# Fitting a helical minibinder to FliL

The target, flagellar protein FliL from Zobellella: MANDLIMPRVAWYKRKWIWVLLFLVLAGGAGGAAWWWLQPEEAPLSEQEVQDNKALYVGMSRPFIFSVPGGVRDRLVQIEVQLLVRGTADEGKAKQHLPLLESTLLTVFSRQTADNYLTADGKDAVRQEALDELNHVMVEVLEQRLIEKVLFTGIVMQ

The starting binder, 63 residues long: PPPLSPAEQQLLEQLMRLAEEVRGNMTPAVKRAFAKLFRRFAQRYPAFREELERAMRRLGLID

Folding the sequences together gives this model.
């Protein structure tokens, strides 16, 4: 018993297994760190598929500000608008024709009565009329219905 | 004719500015689209008619 205490505990022939386990832990740790470090930045989706089918929003250059008849008196209306299009090609076409799209919206919005801006049903009707007119104009110009939706991102009436 | 209110003057100026932005890129289809828009606007705001006609001639939308 005393001689065993003097001898180092080299009976651990399985020290190779401990070293193998250490290498596995080190390799796993290094592999995990590398995998974490090499985590792809969110790779851009297939550019063709994203470009062709992506929902994109085209903002107007400024809010629309105009006066409408309000029964007793005229009311000042300010509307912020975005147009929903699909794909970067159609976004580019919308931006190319932005002054025509804005002019179309201006004529639609300015001919409404104030009541159309006060109710949810009135606003829905204005959005639908705007959508139909925008696409009517785009069919005349590009032979294409370009706009999927008209969105009001802000409406203020005084 | 009565003078335009400040809001009506601003509205007319907005429409004119937008039409001027496309002056260099007017295809025949774009010209027809703008002519229709201006005609509708003149029906809604008769006081704008003379200014809209001058703008349409300047842009080549009518003679």

The site on FliL has a helical face running from Gln96 to Arg111, flanked by another helix carrying Glu133 to Val141 and by a loop and strand spanning Met60 to Pro69. The binder meets it with two helices. In what follows, residues numbered up to 45 are the binder's, and those from 60 onward are the target's.

All structures and outcomes come from computational prediction, and none is measured in an experiment. Each design is compared with the working design, the best so far, which is initially the starting binder.

## The hydrophobic face of the binder helices

What happens with L11F and F34N? The design scores far below the starting binder. Leu11 in helix 1 normally rests on the target's Leu106 and Ser110, and Phe34 in helix 2 on Leu100 and Ser103. The variant has no reliable pose, so crowding at 11 and lost hydrophobic surface at 34 are only possible explanations.

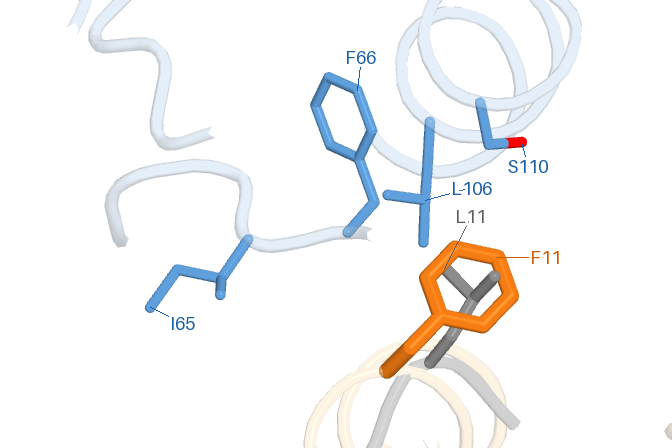
L11F near the target's Leu106 and Ser110, with the old side chain gray, the new one orange and target residues blue, as in all close-ups. Throughout, dashed lines are the polar contacts of just the one model drawn; some don't hold up in repeat predictions, and the text doesn't count them.

How do L15E and L37A fare? They underperform in silico, and the binder cannot be placed with confidence. Leu15 covers the target's Ser103 and Leu106, while Leu37 lies across Ser103, Thr104 and Thr107. Glutamate may bury a charge, and alanine may leave a hollow.

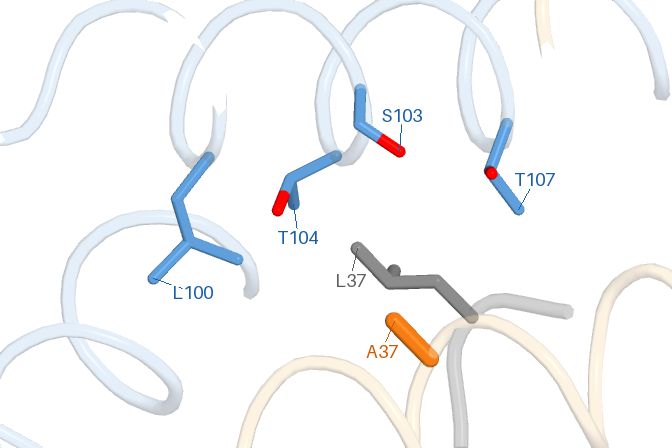
L37A beside the target's Ser103, Thr104 and Thr107.

What about L18F, V22I, A33M and F34I together? This design ranks worse. The original residues gather around the target's Pro99 and Leu100, with Leu18 also reaching Glu102 and Ser103. All stay hydrophobic, which suggests that shape matters too, though the uncertain pose singles out no mutation.

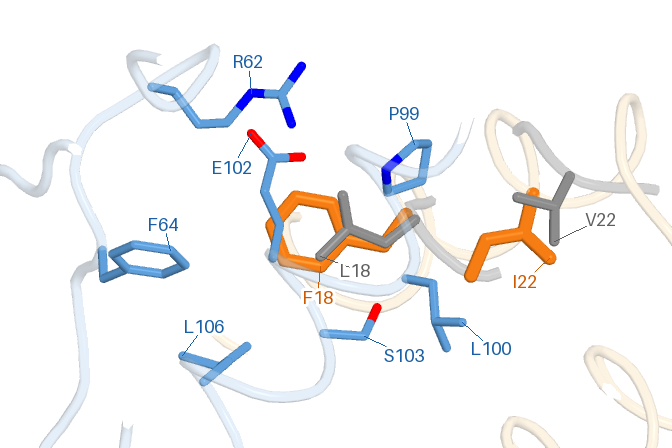
L18F and V22I around the target's Pro99, Leu100 and Glu102.

What do L18V, A33R and R40E do? They are expected to reduce affinity sharply, and no dependable pose emerges. Valine shortens the side chain over the target's Pro99, arginine brings charge toward Leu100, and glutamate reverses a charge that pairs with Glu133 but sits near Arg111. Their effects cannot be separated.

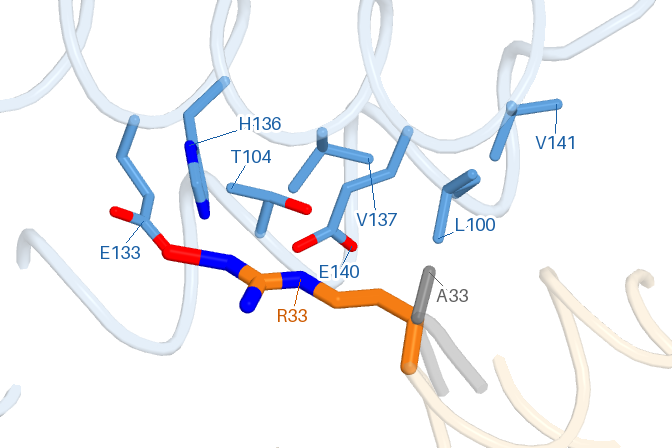
A33R among the target's Leu100, Val137 and Glu140.

Where do V22L and F41Y leave the design? It scores below the working design. Leu22 adds the target's Leu100 to the Pro99 contact that valine makes, but Tyr41 loses phenylalanine's hold on Thr107. That loss may outweigh the gain.

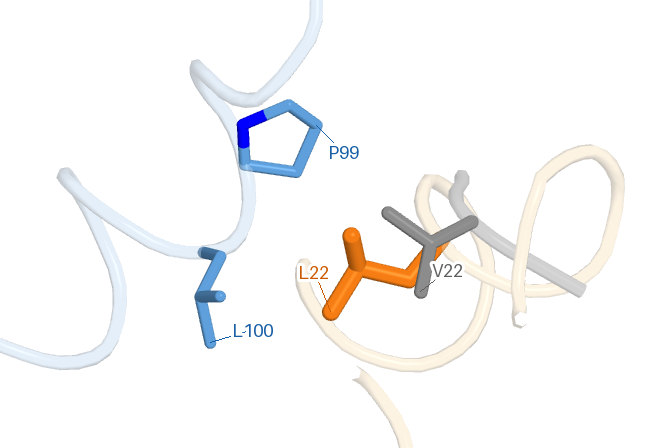
V22L next to the target's Pro99 and Leu100.

## The edges of the site

How does the combination Q14R, N25I, K36R and F41I compare? It outperforms the starting binder in silico and becomes the working design. Gln14 hydrogen-bonds to the target's Ile65 backbone; Arg14 instead bonds to the backbone of Arg62 and Pro63, lies against Arg62 and Phe64, and forms a salt bridge with Glu102. Ile25 reaches Gln96 and His97, where asparagine has no steady partner. Arg36 keeps the bridge to Glu140, and Ile41 the contact with Thr107. The unchanged Arg44 also gains backbone bonds to Ser67 and Ser110, so the benefit may have several sources.

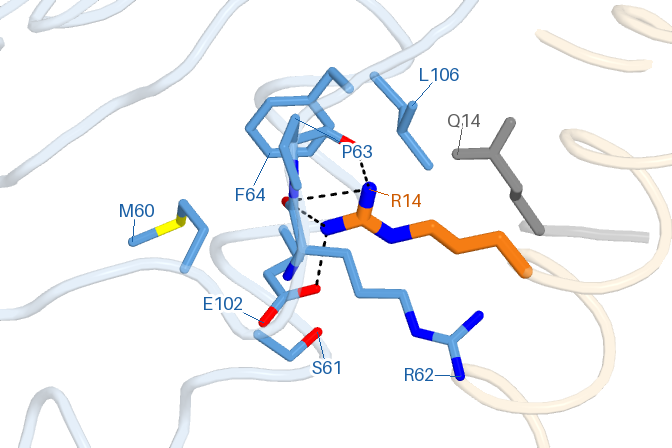
Q14R beside the target's Arg62, Pro63, Phe64 and Glu102.

What follows from pairing L11F with V22L? The result is expected to be a much weaker binder, with no trustworthy pose. Both enlarge helix 1 side chains, facing the target's Leu106 and Pro99 respectively. Each has appeared in an earlier losing design, but neither is tested alone.

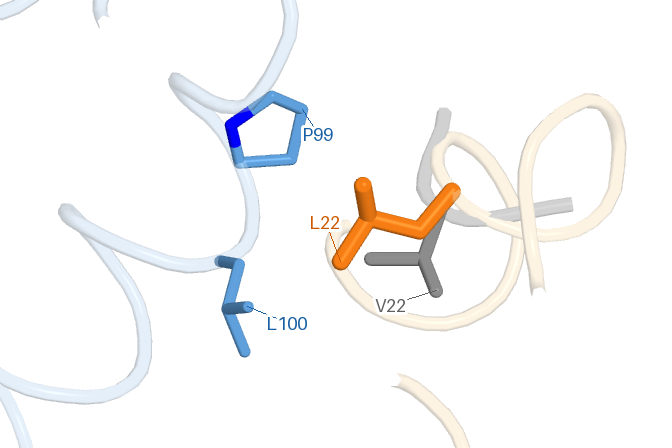
V22L facing the target's Pro99 and Leu100.

And R14K, E21D and I41A? They rank far worse, leaving the pose unresolved. Lysine keeps the charge but lacks the guanidinium group that lets Arg14 bond in several directions. The other mutations shorten side chains touching the target's Pro99 and Thr107, which may also contribute.

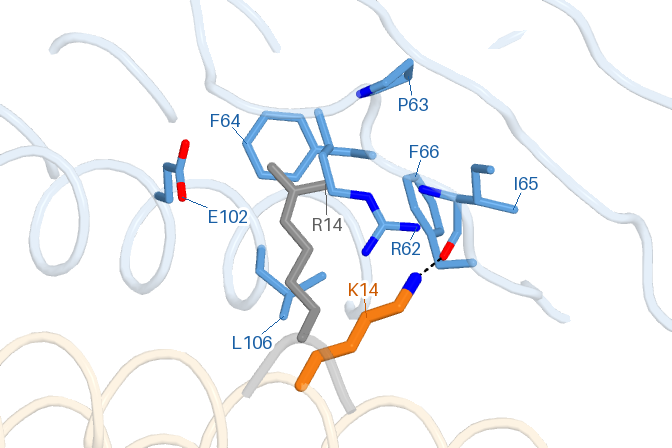
R14K near the target's Arg62, Pro63 and Glu102.

## Helix 2 and its surroundings

What comes of P1S and A33V? The design scores far above the working design and replaces it. Position 1, at the binder's tip, makes no steady target contact either way. Ala33 only grazes the target's Leu100, Val137, Glu140 and Val141, whereas Val33 settles against the first three. Filling this largely hydrophobic gap is a plausible explanation, although the mutations are not tested separately.

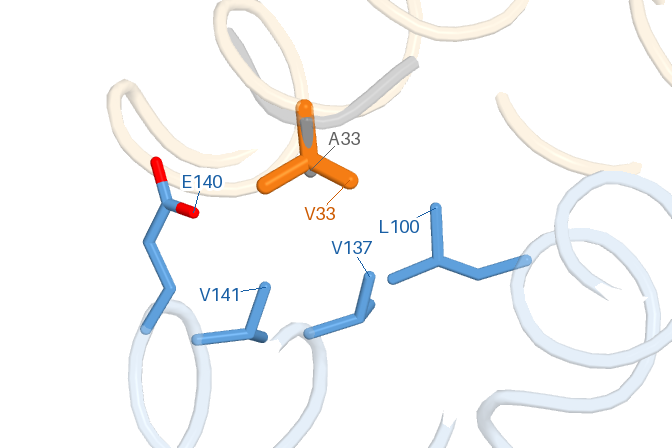
A33V between the target's Leu100, Val137, Glu140 and Val141.

How do F34R, R36N, L37Q and R44T perform? They underperform by a wide margin in silico. Arg34 touches the target's Leu100 instead of Ser103, and Gln37 hydrogen-bonds to Thr104 while staying on Ser103 and Thr107. Asn36 loses the Glu140 salt bridge, which Arg32 picks up, and Thr44 gives up the backbone bonds to Ser67 and Ser110. The new polar contacts apparently fail to repay the lost bonds and hydrophobic surface.

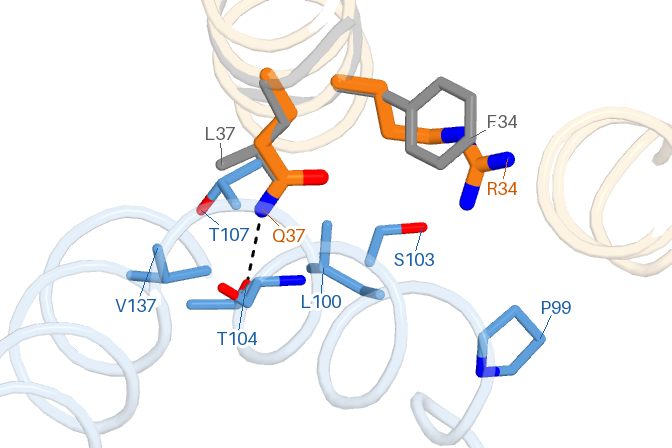
L37Q and F34R over the target's Leu100, Ser103, Thr104 and Thr107.

What is the effect of L37F with Y45K? The pair is expected to reduce affinity greatly. Phe37 keeps leucine's partners and adds the target's Val137. However, Tyr45, in the loop after helix 2, bonds to the Ser67 backbone and leans on Ser110, and lysine does neither. Arg44 loses its backbone bonds too, suggesting that this end of the interface loosens.

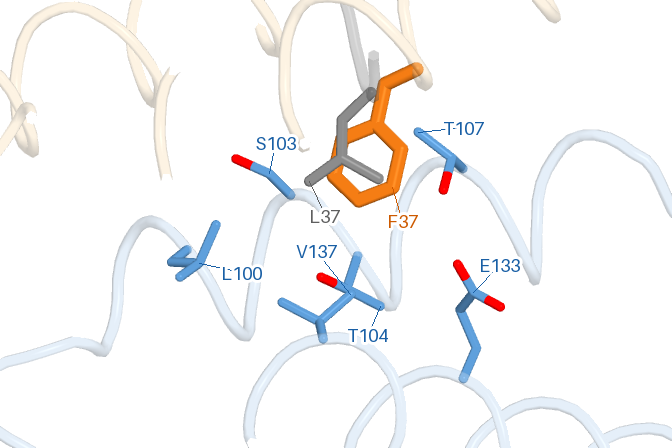
L37F against the target's Ser103, Thr104, Thr107 and Val137.

Where do L11V, V22I and R40E place the design? It ranks better and is the new working design. Position 11 shifts from the target's Leu106 to Phe66, and Ile22 sits on Pro99 and Leu100, where valine only brushes Pro99. Glu40 gives up the Glu133 salt bridge but turns a like-charge encounter with Arg111 into a new bridge. Ala7 and Gln10 also meet the strand at Ser67 and Ile65. V22I and R40E each appear in earlier losing designs, so the accompanying mutations seem to matter.

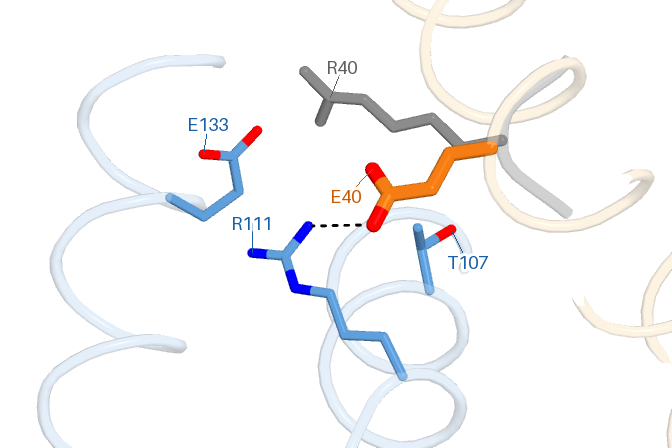
R40E near the target's Thr107, Arg111 and Glu133.

## Packing along both helices

What do E21A, I22S and V30I bring? The design is expected to be a weaker binder. Ala21 still touches the target's Pro99, and Ile30 still touches Val141, but small, polar Ser22 scarcely reaches Pro99 and Leu100. The binder's Glu8 also comes close to the like-charged Asp74. Thinner packing and repulsion could both play a part.

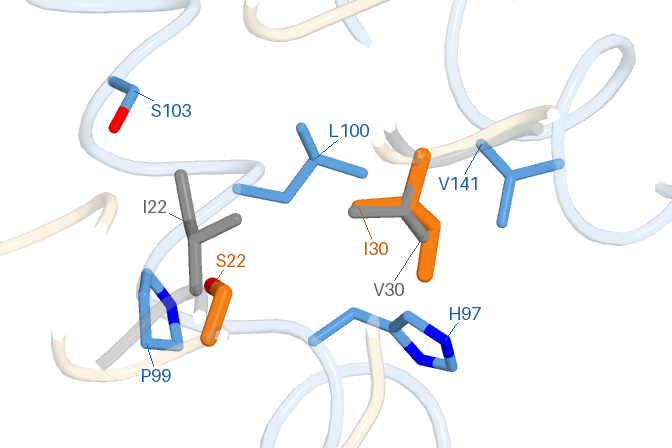
V30I and I22S near the target's Pro99, Leu100 and Val141.

How about V11A, L18M and L37R? This set scores far below the working design and yields no credible pose. It trims the side chain on the target's Phe66, puts flexible methionine over Pro99, and introduces charge over Ser103, Thr104 and Thr107. That uncharged patch may suit arginine poorly.

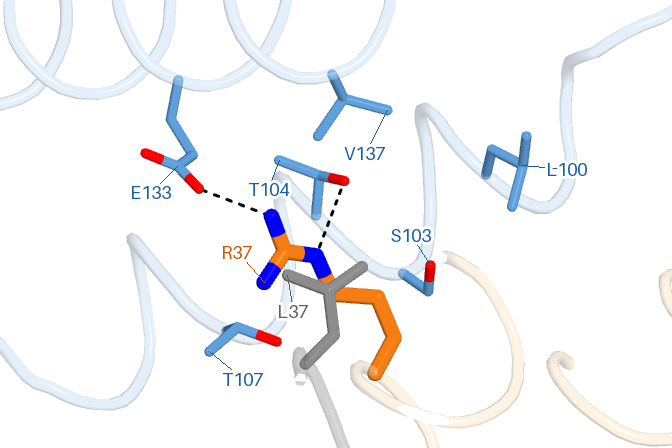
L37R by the target's Ser103, Thr104 and Thr107.

What do E21A and I22S do without V30I? They underperform in silico, so the earlier decline does not require V30I. Ala21 again keeps the target's Pro99, Ser22 largely lets go of Pro99 and Leu100, and Glu8 approaches Asp74. Ala7 and Gln10 leave the strand, hinting at a shift of helix 1.

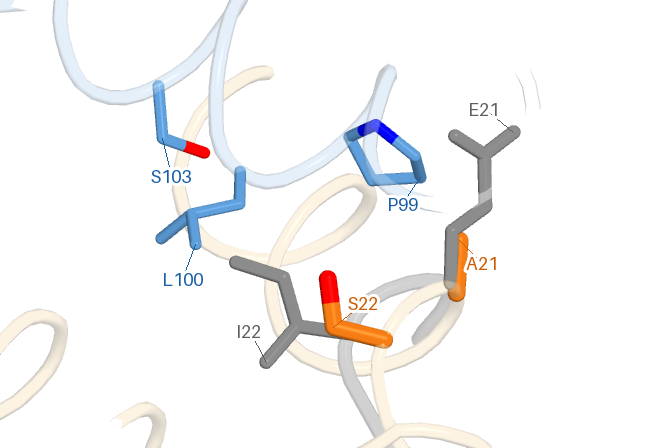
I22S and E21A beside the target's Pro99, Leu100 and Ser103.

How do R32L, V33I and R36V compare? They rank far worse, and their placement is uncertain. Arg36 bridges to the target's Glu140 and Arg32 grazes it, so both nearby positive charges disappear. Isoleucine might also overfill the space that Val33 occupies between Leu100 and Val137.

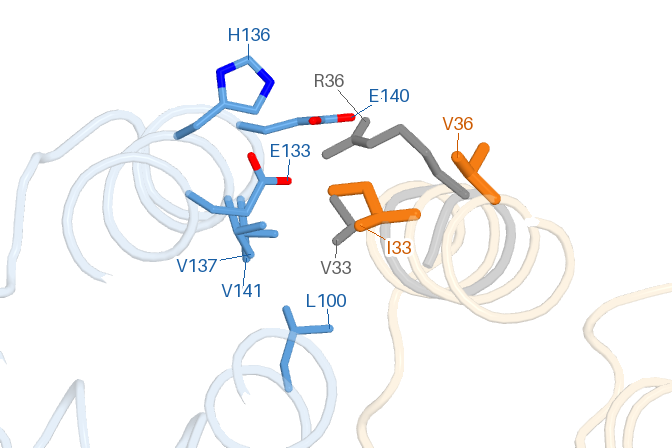
V33I and R36V, laid onto the working design's pose, near the target's Leu100, Val137 and Glu140.

What happens with V11R, E13W, L15A and L37F? The design is expected to be a far weaker binder, without a convincing pose. Glu13 has no steady target contact to lose. The other mutations put charge beside the target's Phe66, shrink the cover on Leu106 and add bulk over Thr104, and any could be costly.

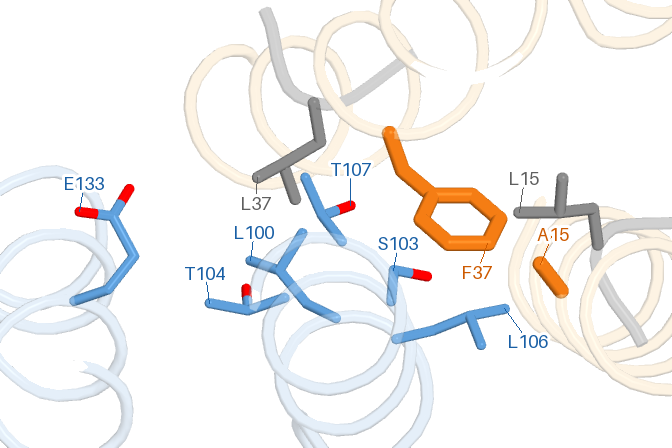
L37F and L15A, laid onto the working design's pose, near the target's Thr104, Leu106 and Thr107.

What results from A7V with I22S? The design scores about level with the working design, which is retained. Near the start of helix 1, Val7 trades alanine's contact with the target's Ser67 for hydrophobic Phe66 and Leu76, while Ser22 again barely reaches Pro99 and Leu100. A gain may offset a loss, or serine may simply cost little here.

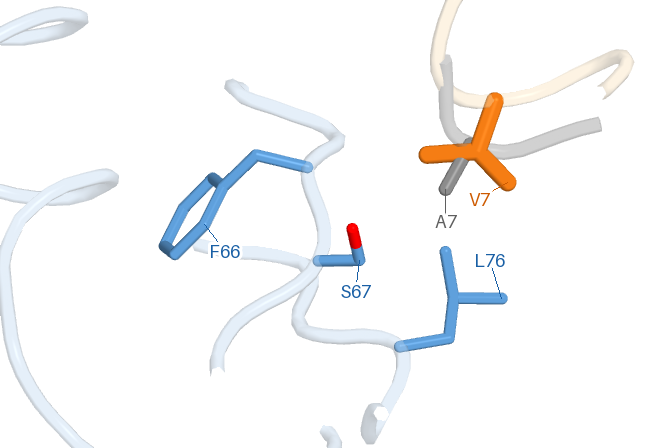
A7V beside the target's Phe66, Ser67 and Leu76.

## What FliL wants from a binder

The best design overall carries P1S, L11V, Q14R, V22I, N25I, A33V, K36R, R40E and F41I. It ranks far better than the starting binder, and its predicted interface is confident.

Its sequence: SPPLSPAEQQVLERLMRLAEEIRGIMTPAVKRVFARLFREIAQRYPAFREELERAMRRLGLID

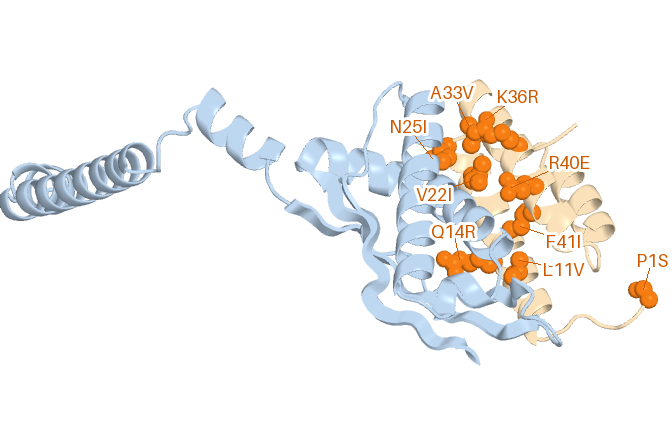
The final complex, with the target pale blue, the binder pale orange and side chains that differ from the start as orange spheres.

The predictions favor medium-sized hydrophobic side chains in the middle of the interface: Leu15, Leu18 and Ile41 along the target's Pro99 to Leu106, and Leu37 over Ser103, Thr104 and Thr107. Branched side chains suit the neighboring patches, with Val11 on Phe66, Ile22 on Pro99 and Leu100, Ile25 on His97, and Val33 between Leu100 and Val137.

Around this center, they favor matched charges and backbone hydrogen bonds. Arg14 ties the target's loop to Glu102, Arg36 pairs with Glu140, Glu40 pairs with Arg111, and Arg44 and Tyr45 hold Ser67 and Ser110.

They disfavor designs that replace Leu15, Leu18 or Leu37, put phenylalanine or arginine at 11, or remove the bonding side chains at 14, 36, 44 or 45. Since every design changes several residues, these preferences are inferences from combinations.